# Editing a helical minibinder against a Xanthomonas response regulatory domain protein

The starting design was a 93-residue minibinder that laid two helices against its target, a response regulatory domain-containing protein from Xanthomonas.

Target sequence: MNKPMTAPTPAASHLAVVGGTAATAAMQIGTQHPGVAGFSYIIADDHHSVTLAVSLMIADQLGVAASRFSTANTSAALLAACSEQASTPRIVVLDLVMPGSLKRVSLVRAILATNPALKVLVYTAEESAFLARAVMQAGAAGYVAKTSPTAELIDALDGVAKGQTYTDGHIDLDSVSKHAWSTLTDSERAVLVAFCRGSKAHDIVESTGRSYSTVTTHKYNGLNKLGLRDGNDLLPYIYENGLLHELDD

Starting binder: SEELKKRLKSYEEDLREALKEMREEFKEVEEVIRELEEDEEDEDDDEDREERRVMRAPRKYMIKQMFRELASMFQIIIYLVERIIAVIREMRR

This is the structural model for those sequences.
């Protein structure tokens, strides 16, 4: 209960503009969301309207000073910002797909490898229980769909600032363990993903050192577990089941 | 007050930018739909039919993602309009 609200709410006090409006807002801020005022925020999205709106929402609803926000519109710009020294703890509000070579799970891993103290709250249009589990397993502190009510994002930020993990209430993480995809062995999944990405059996044999018959067996056992008759059905299956991130590099 | 007028102008500018991005996204959806309609009109052999069948789910996914981005942009626009209305009510004349 005694979180150090010594994490400054000077953002609210910096708004100590003469007049009741600014003073009233500062008082409300200090009593509603004391944890979030101690953070700085990196809003990572390639849509400028999103970075502006998210910043405005955080400032207005959580009482965070405008000076605490920065934006990144590419994965490279985001990682550069993550590498900078910071005097306050930081939350990254992250869209998983931006221009650049890194995306989704690999991007979350790269952020946390750059600075493990960062808290990553994923805020993305991709709605997949598999993706949500994968980014949380990679160390993200939370996952919120962009199509959820904006109150969900605010709730997530409040929870993450308190050291909690947060998953969007509309994402059914339990469905992952019951799904046919989860019955694949690591070898079966790796083989199916490789074929889906365009590798031939020869390429997989060469890269893994496994025999041709083993690669073929993993392929057909994997397809059978998914209820698929041939490999041409795998790409549609990946998209229909929210597994696109499995095809990333 | 001048502070409220300044905030209103800032929100108006943000709203204009959000609308511009939404129009750009909508044009992309229209182009994808047009491309799908053109593909459906072509004479096909069996190989073309199988390729089209395999690509149906990726194309459907792409369209779904574009609509999800549009939906999120729409929520942003609603939020900005709500802020503008709140400022106008506070200004009261």
């Amino acid at each position: 209960m005694n979180k150090p609200m010594t994490a400054p709410t000077p953002a609210a006090s910096h708004l100590a503009v003469v007049g009741g409006t600014a003073a009233t807002a500062a008082m409300q801020i200090g009593t509603q969301h004391p944890g979030v005022a101690g953070f700085s925020y990196i809003i990572a999205d390639d849509h400028h309207s999103v970075t502006l709106a998210v910043s405005l929402m955080i400032a207005d609803q959580l009482g965070v000073a405008a000076s605490r926000f920065s934006t990144a519109n590419t994965s490279a710009a985001l990682l550069a910002a993550c590498s900078e020294q910071a005097s306050t703890p930081r939350i990254v509000v992250l869209d998983l797909v931006m221009p650049g070579s890194l995306k989704r799970v690999s991007l979350v891993r790269a952020i946390l490898a750059t600075n493990p103290a960062l808290k990553v709250l994923v805020y993305t249009a991709e709605e997949s229980a598999f993706l949500a589990r994968a980014v949380m397993q990679a160390g993200a502190a939370g996952y919120v769909a962009k199509t959820s009510p904006t109150a969900e994002l605010i709730d997530a930020l409040d929870g993450v600032a308190k050291g909690q993990t947060y998953t969007d209430g509309h994402i059914d993480l339990d469905s992952v363990s019951k799904h046919a995809w989860s019955t694949l062995t690591d070898s079966e999944r790796a083989v199916l993903v490789a074929f889906c990405r365009g590798s031939k059996a020869h390429d997989i044999v060469e890269s893994t050192g496994r025999s041709y018959s083993t690669v073929t067996t993993h392929k057909y056992n994997g397809l059978n577990k998914l209820g698929l008759r041939d490999g041409n059905d795998l790409l549609p299956y990946i998209y229909e089941n929210g597994l696109l991130h499995e095809l990333d590099d | 007050s001048e502070e409220l007028k300044k905030r209103l102008k800032s929100y108006e500018e943000d709203l204009r930018e959000a609308l511009k991005e939404m129009r750009e996204e909508f044009k992309e959806v229209e182009e994808v739909i047009r491309e799908l309609e053109e593909d459906e009109e072509d004479e096909d052999d069996d190989e073309d039919r199988e390729e089209r069948r395999v690509m149906r789910a990726p194309r459907k996914y792409m369209i779904k993602q574009m609509f999800r981005e549009l939906a999120s942009m729409f929520q942003i626009i609603i939020y900005l309009v709500e802020r503008i209305i709140a400022v106008i009510r506070e200004m009261r004349r």

The binder's second helix supplied most of the interface, running from target Asn232 and Tyr239, across the loops bearing Ala125 and Lys146, to Asp60. Its first helix met the target between His47 and Leu56.

The structures and all effects on binding described here are computed estimates, presumably sensible but never measured. Every edit was to a binder residue, and each round was compared with the current lead, the best design up to that point.

## Round 1: aspartate in place of Glu25 and Ser72, isoleucine in place of Val54

This variant scored below the starting design and was dropped. Binder Ile54 kept valine's contacts with target Asn232 and Pro236, but Asp72 only grazed target Lys146, despite their opposite charges. Binder Gln65 and Arg68 also lost contact with target Ala125, so a disturbed fit along these loops may have been the cost.

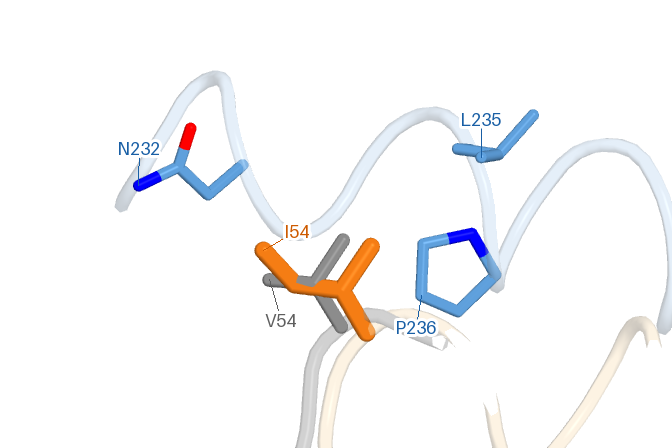
Isoleucine in place of Val54 near target Asn232, Leu235 and Pro236, with the old side chain gray, the new one orange and target residues blue. In every panel, a dashed line is a polar contact in that particular model; the description keeps to bonds found in a majority of the models.

## Round 2: leucine in place of Asp14 and Ala18, phenylalanine in place of Tyr79

Computed binding went up, and this became the current lead. Where the old side chains had hardly reached, Leu14 settled against target Ser49, Leu52 and Ala53, and Leu18 against Ser49. Binder Phe79 gave up tyrosine's hydrogen bond to target Asp60 but lay against Met57, Asp60, Gln61 and Thr150. Better nonpolar coverage of this target helix probably helped, though no edit was tested alone.

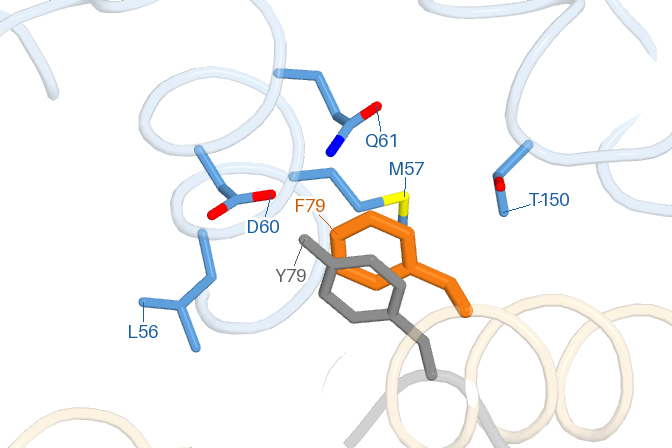
Phenylalanine in place of Tyr79, with target Leu56, Met57, Asp60, Gln61 and Thr150.

## Round 3: phenylalanine in place of Glu17, leucine in place of Arg68, tyrosine in place of Arg83

The result was a poorer predicted binder and was set aside. Binder Phe17 gained contact with target His48 and Leu52, but Leu68 no longer reached target Ala125, and Tyr83 forfeited the salt bridge to target Asp60. The whole binder also shifted, making blame hard to assign.

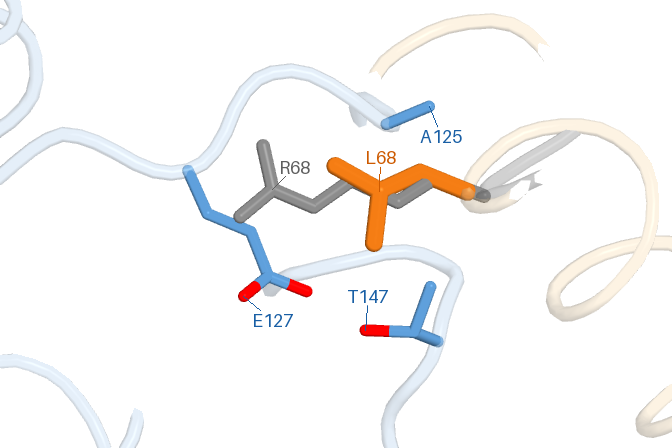
Leucine in place of Arg68 near target Ala125, Glu127 and Thr147, with the old binder overlaid on the new pose.

## Round 4: serine in place of Leu18, glutamine in place of Glu50, asparagine in place of Ser72

These edits ranked about level with the current lead and were not kept. Binder Asn72 added a hydrogen bond to target Tyr123, while the smaller Ser18 drew away from target Ser49 and binder Arg53 lost its salt bridge to target Asp233. Gains and losses may have cancelled.

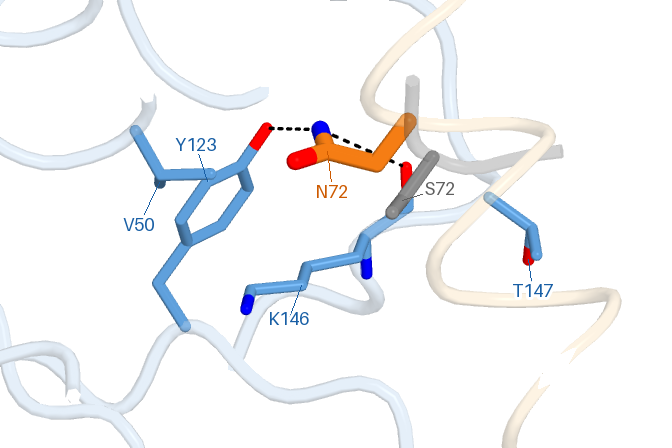
Asparagine in place of Ser72, with target Val50, Tyr123, Lys146 and Thr147.

## Round 5: glutamine in place of Leu14 and Tyr61, alanine in place of Glu17

Computed binding hardly moved, so the current lead stood. Binder Gln14 still touched target Leu52, while Ala17 only brushed target Ser49. Binder Gln61 retained target Tyr239 but lost Leu244 and the hydrogen bond to Glu126, suggesting that bond was dispensable.

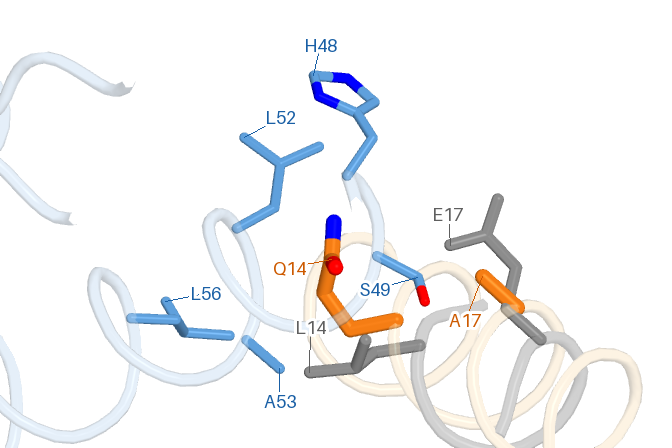
Glutamine in place of Leu14 and alanine in place of Glu17, with target Ser49, Leu52, Ala53 and Leu56.

## Round 6: arginine in place of Pro58, asparagine in place of Ser72

The pair ranked higher and was carried forward. Longer than serine, Asn72 hydrogen-bonded to target Tyr123 and the backbone of Lys146. Binder Arg58 rested on target Tyr239 as proline had, and nearby Val54 gained contact with target Leu235 and Pro236. Since asparagine had brought no net gain in round 4, removing a helix-straining proline may have mattered.

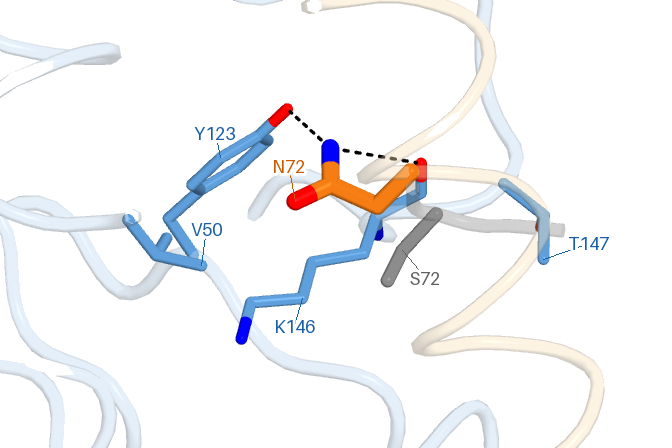
Asparagine in place of Ser72, among target Val50, Tyr123, Lys146 and Thr147.

## Round 7: methionine in place of Arg58, glycine in place of Asn72, phenylalanine in place of Met73

Together these were predicted to be harmless, but were not adopted. Binder Met58 stayed on target Tyr239, and Phe73 on target His47 and Val50. Glycine surrendered asparagine's hydrogen bonds, a loss perhaps offset by new contacts from binder Ala71 and Gln75 to target Thr147.

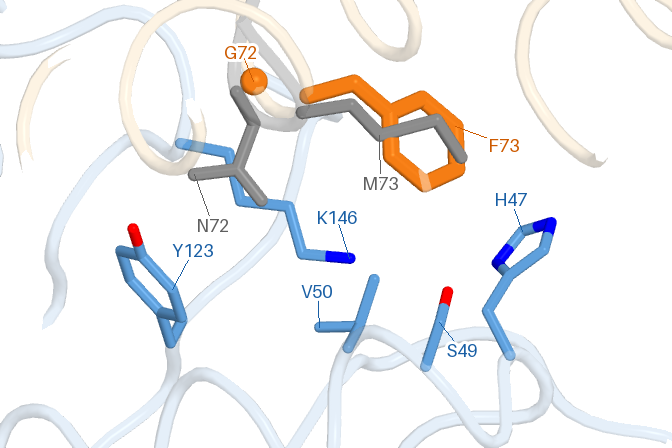
Phenylalanine in place of Met73 and glycine in place of Asn72, with target His47, Val50, Tyr123 and Lys146.

## Round 8: aspartate in place of Glu50, alanine in place of Tyr61, leucine in place of Arg68

Computed binding went down, and the edits were discarded. Although Asp50 gained a hydrogen bond to target Asn232, Ala61 was too short to cover target Glu126, Tyr239 and Leu244. Binder Leu68 kept arginine's neighbours but could form neither its salt bridge to target Glu127 nor its hydrogen bond to the Ala125 backbone. The losses at either position could explain the drop.

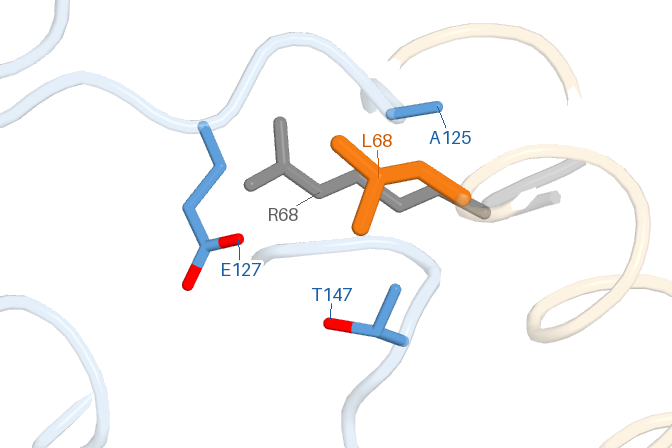
Leucine in place of Arg68, with target Ala125, Glu127 and Thr147.

## Round 9: lysine in place of Leu19, threonine in place of Gln65

The variant scored on a par with the current lead, which stayed. Binder position 19 had no lasting target contact before or after. Binder Thr65 traded a hydrogen bond to the target's Glu126 backbone for contact with Ala125, apparently an even exchange.

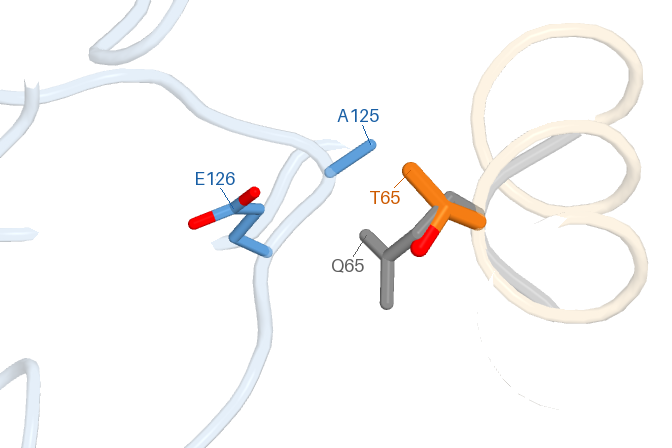
Threonine in place of Gln65, beside target Ala125 and Glu126.

## Round 10: glutamine in place of Glu30, methionine in place of Arg58, phenylalanine in place of Met73

The ranking was essentially unchanged, and nothing was kept. Binder position 30 lay off the interface, while Met58 again preserved contact with target Tyr239, and Phe73 with target His47 and Val50. Round 7 had fared similarly with glycine at binder position 72, suggesting that asparagine there was not essential.

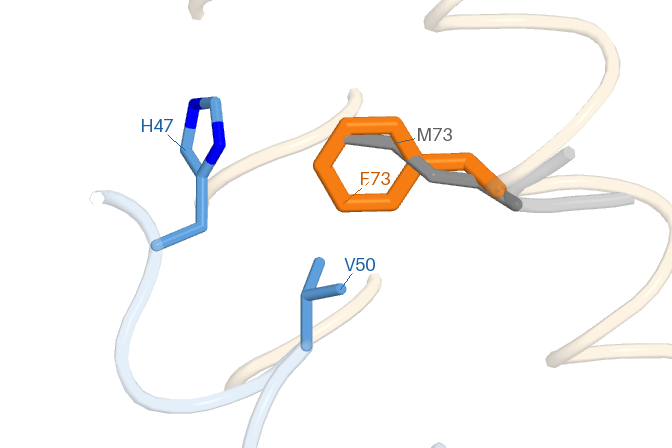
Phenylalanine in place of Met73, beside target His47 and Val50.

## Round 11: proline in place of Glu50, lysine in place of Glu69, leucine in place of Ile76

This was a better predicted binder and became the current lead. Binder Glu69 had formed a salt bridge with target Lys146, but sat close to the target's acidic Asp45 and Asp95. Lysine made only glancing contacts, so any benefit probably came from relieving charge repulsion.

Binder Leu76 reached target Val50 and Val54 as well as Ala53, making improved hydrophobic packing another plausible cause. Binder Pro50 simply maintained contact with target Asn232.

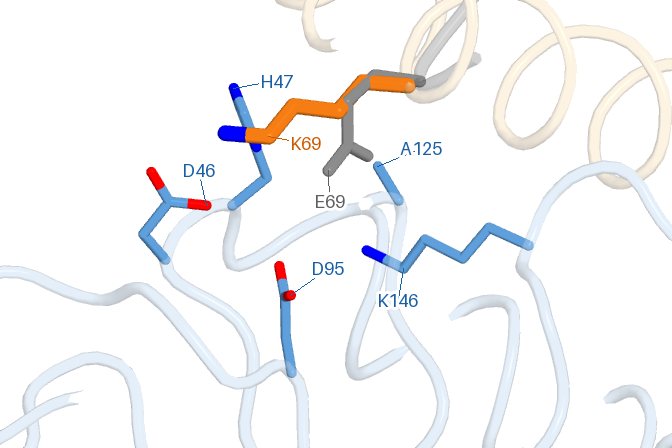
Lysine in place of Glu69, with target Asp46, Asp95, Ala125 and Lys146.

## Round 12: aspartate in place of Val54, threonine in place of Gln65, tyrosine in place of Gln75

Computed binding held steady, leaving the current lead in place. Binder Asp54 kept target Leu235 but lost Pro236, and Thr65 lost the backbone hydrogen bond to target Glu126. Binder Tyr75 leaned on target Ser148 and Pro149, replacing glutamine's hydrogen bonds to that loop's backbone. The contacts do not explain why these losses cost so little.

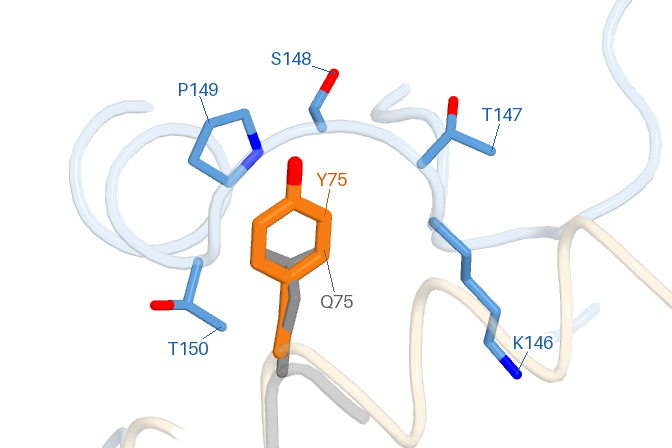
Tyrosine in place of Gln75, along the target segment from Lys146 to Thr150.

## Round 13: glutamate in place of Ala57, tryptophan in place of Asn72

The pair was predicted to be harmful and was rejected. Binder Trp72 kept a hydrogen bond to target Tyr123 and additionally reached target Val50 and Val54. However, binder Gln65 and Arg68 lost their hydrogen bonds to the target backbone, and Glu57 lost alanine's contact with target Tyr239. The bulky ring may have gained its contacts at its neighbours' expense, though glutamate could also be responsible.

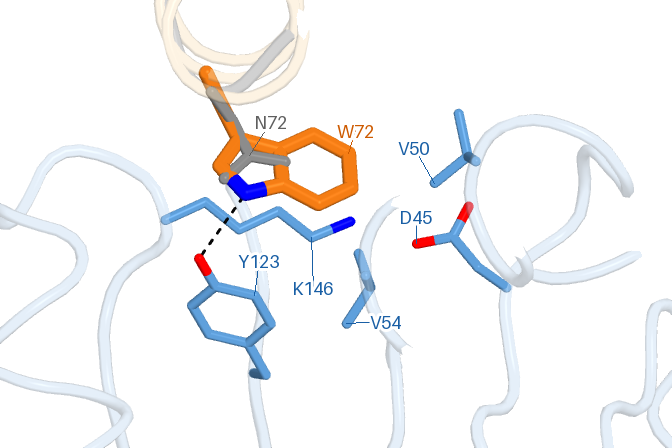
Tryptophan in place of Asn72, with target Val50, Val54, Tyr123 and Lys146.

## Round 14: glycine in place of Glu17, tyrosine in place of Arg83

This design ranked alongside the current lead without replacing it. Binder position 17 only skimmed target Ser49 either way. Binder Tyr83 hydrogen-bonded to target Asp60 and lay against Leu56, which may have compensated for the lost salt bridge in a way it had not in round 3.

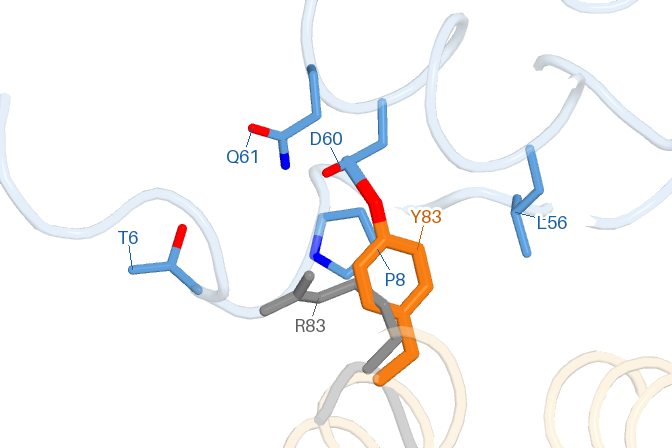
Tyrosine in place of Arg83, with target Leu56, Asp60 and Gln61.

## Round 15: alanine in place of Glu2, threonine in place of Ala71, tyrosine in place of Gln75

The edits were predicted to be neutral and were left out. Binder position 2 stayed clear of the interface, while Thr71 made fuller contact with target Thr147. Binder Tyr75 again exchanged backbone hydrogen bonds for packing against target Ser148 and Pro149, suggesting this loop accepts either.

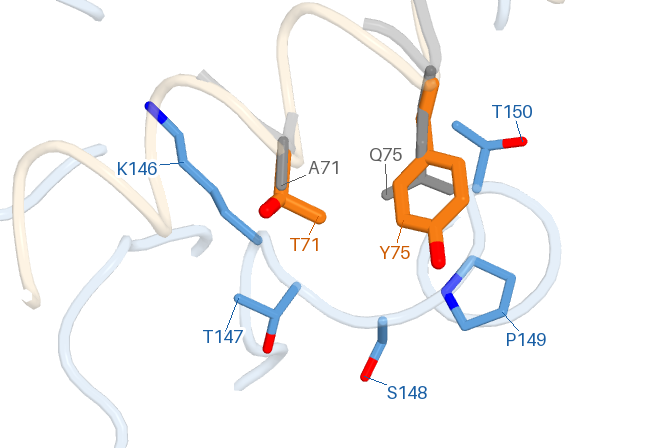
Tyrosine in place of Gln75 and threonine in place of Ala71, with target Thr147, Ser148 and Pro149.

## The final design and what the target wants

The best design came from round 11 and ranked far above the start, with a confidently predicted interface. It carried Leu14, Leu18 and Phe79 from round 2, Arg58 and Asn72 from round 6, and Pro50, Lys69 and Leu76 from round 11.

Final binder: SEELKKRLKSYEELLRELLKEMREEFKEVEEVIRELEEDEEDEDDDEDRPERRVMRARRKYMIKQMFRKLANMFQLIIFLVERIIAVIREMRR

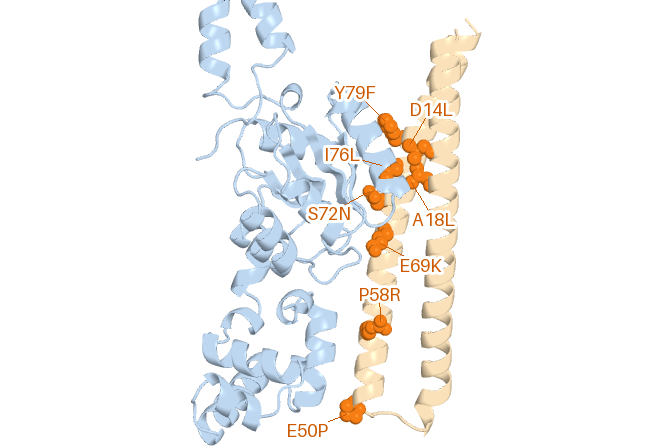
The final complex, with the target pale blue, the binder pale orange and side chains that differ from the start as orange spheres.

Because edits came in groups, preferences at single positions remain inferences. The predictions favor nonpolar side chains along the target helix from Ser49 to Asp60: leucine at binder positions 14, 18 and 76, phenylalanine at 79, and methionine or phenylalanine at 73. Polar replacements at 14 and 18 were nevertheless tolerated.

Across the target's loops, they favor binder Arg68 facing target Glu127, lysine over glutamate at 69, and a modest, uncharged residue such as asparagine at 72. Target Tyr239 appears best covered by long side chains, arginine or methionine at binder position 58 and tyrosine or glutamine at 61. Binder position 75 can take glutamine or tyrosine, and 83 suits a side chain that can bond with target Asp60.

The binder choices to avoid, each seen only in lower-ranked combinations, are chiefly leucine at 68, alanine at 61, glutamate at 57, and aspartate or tryptophan at 72.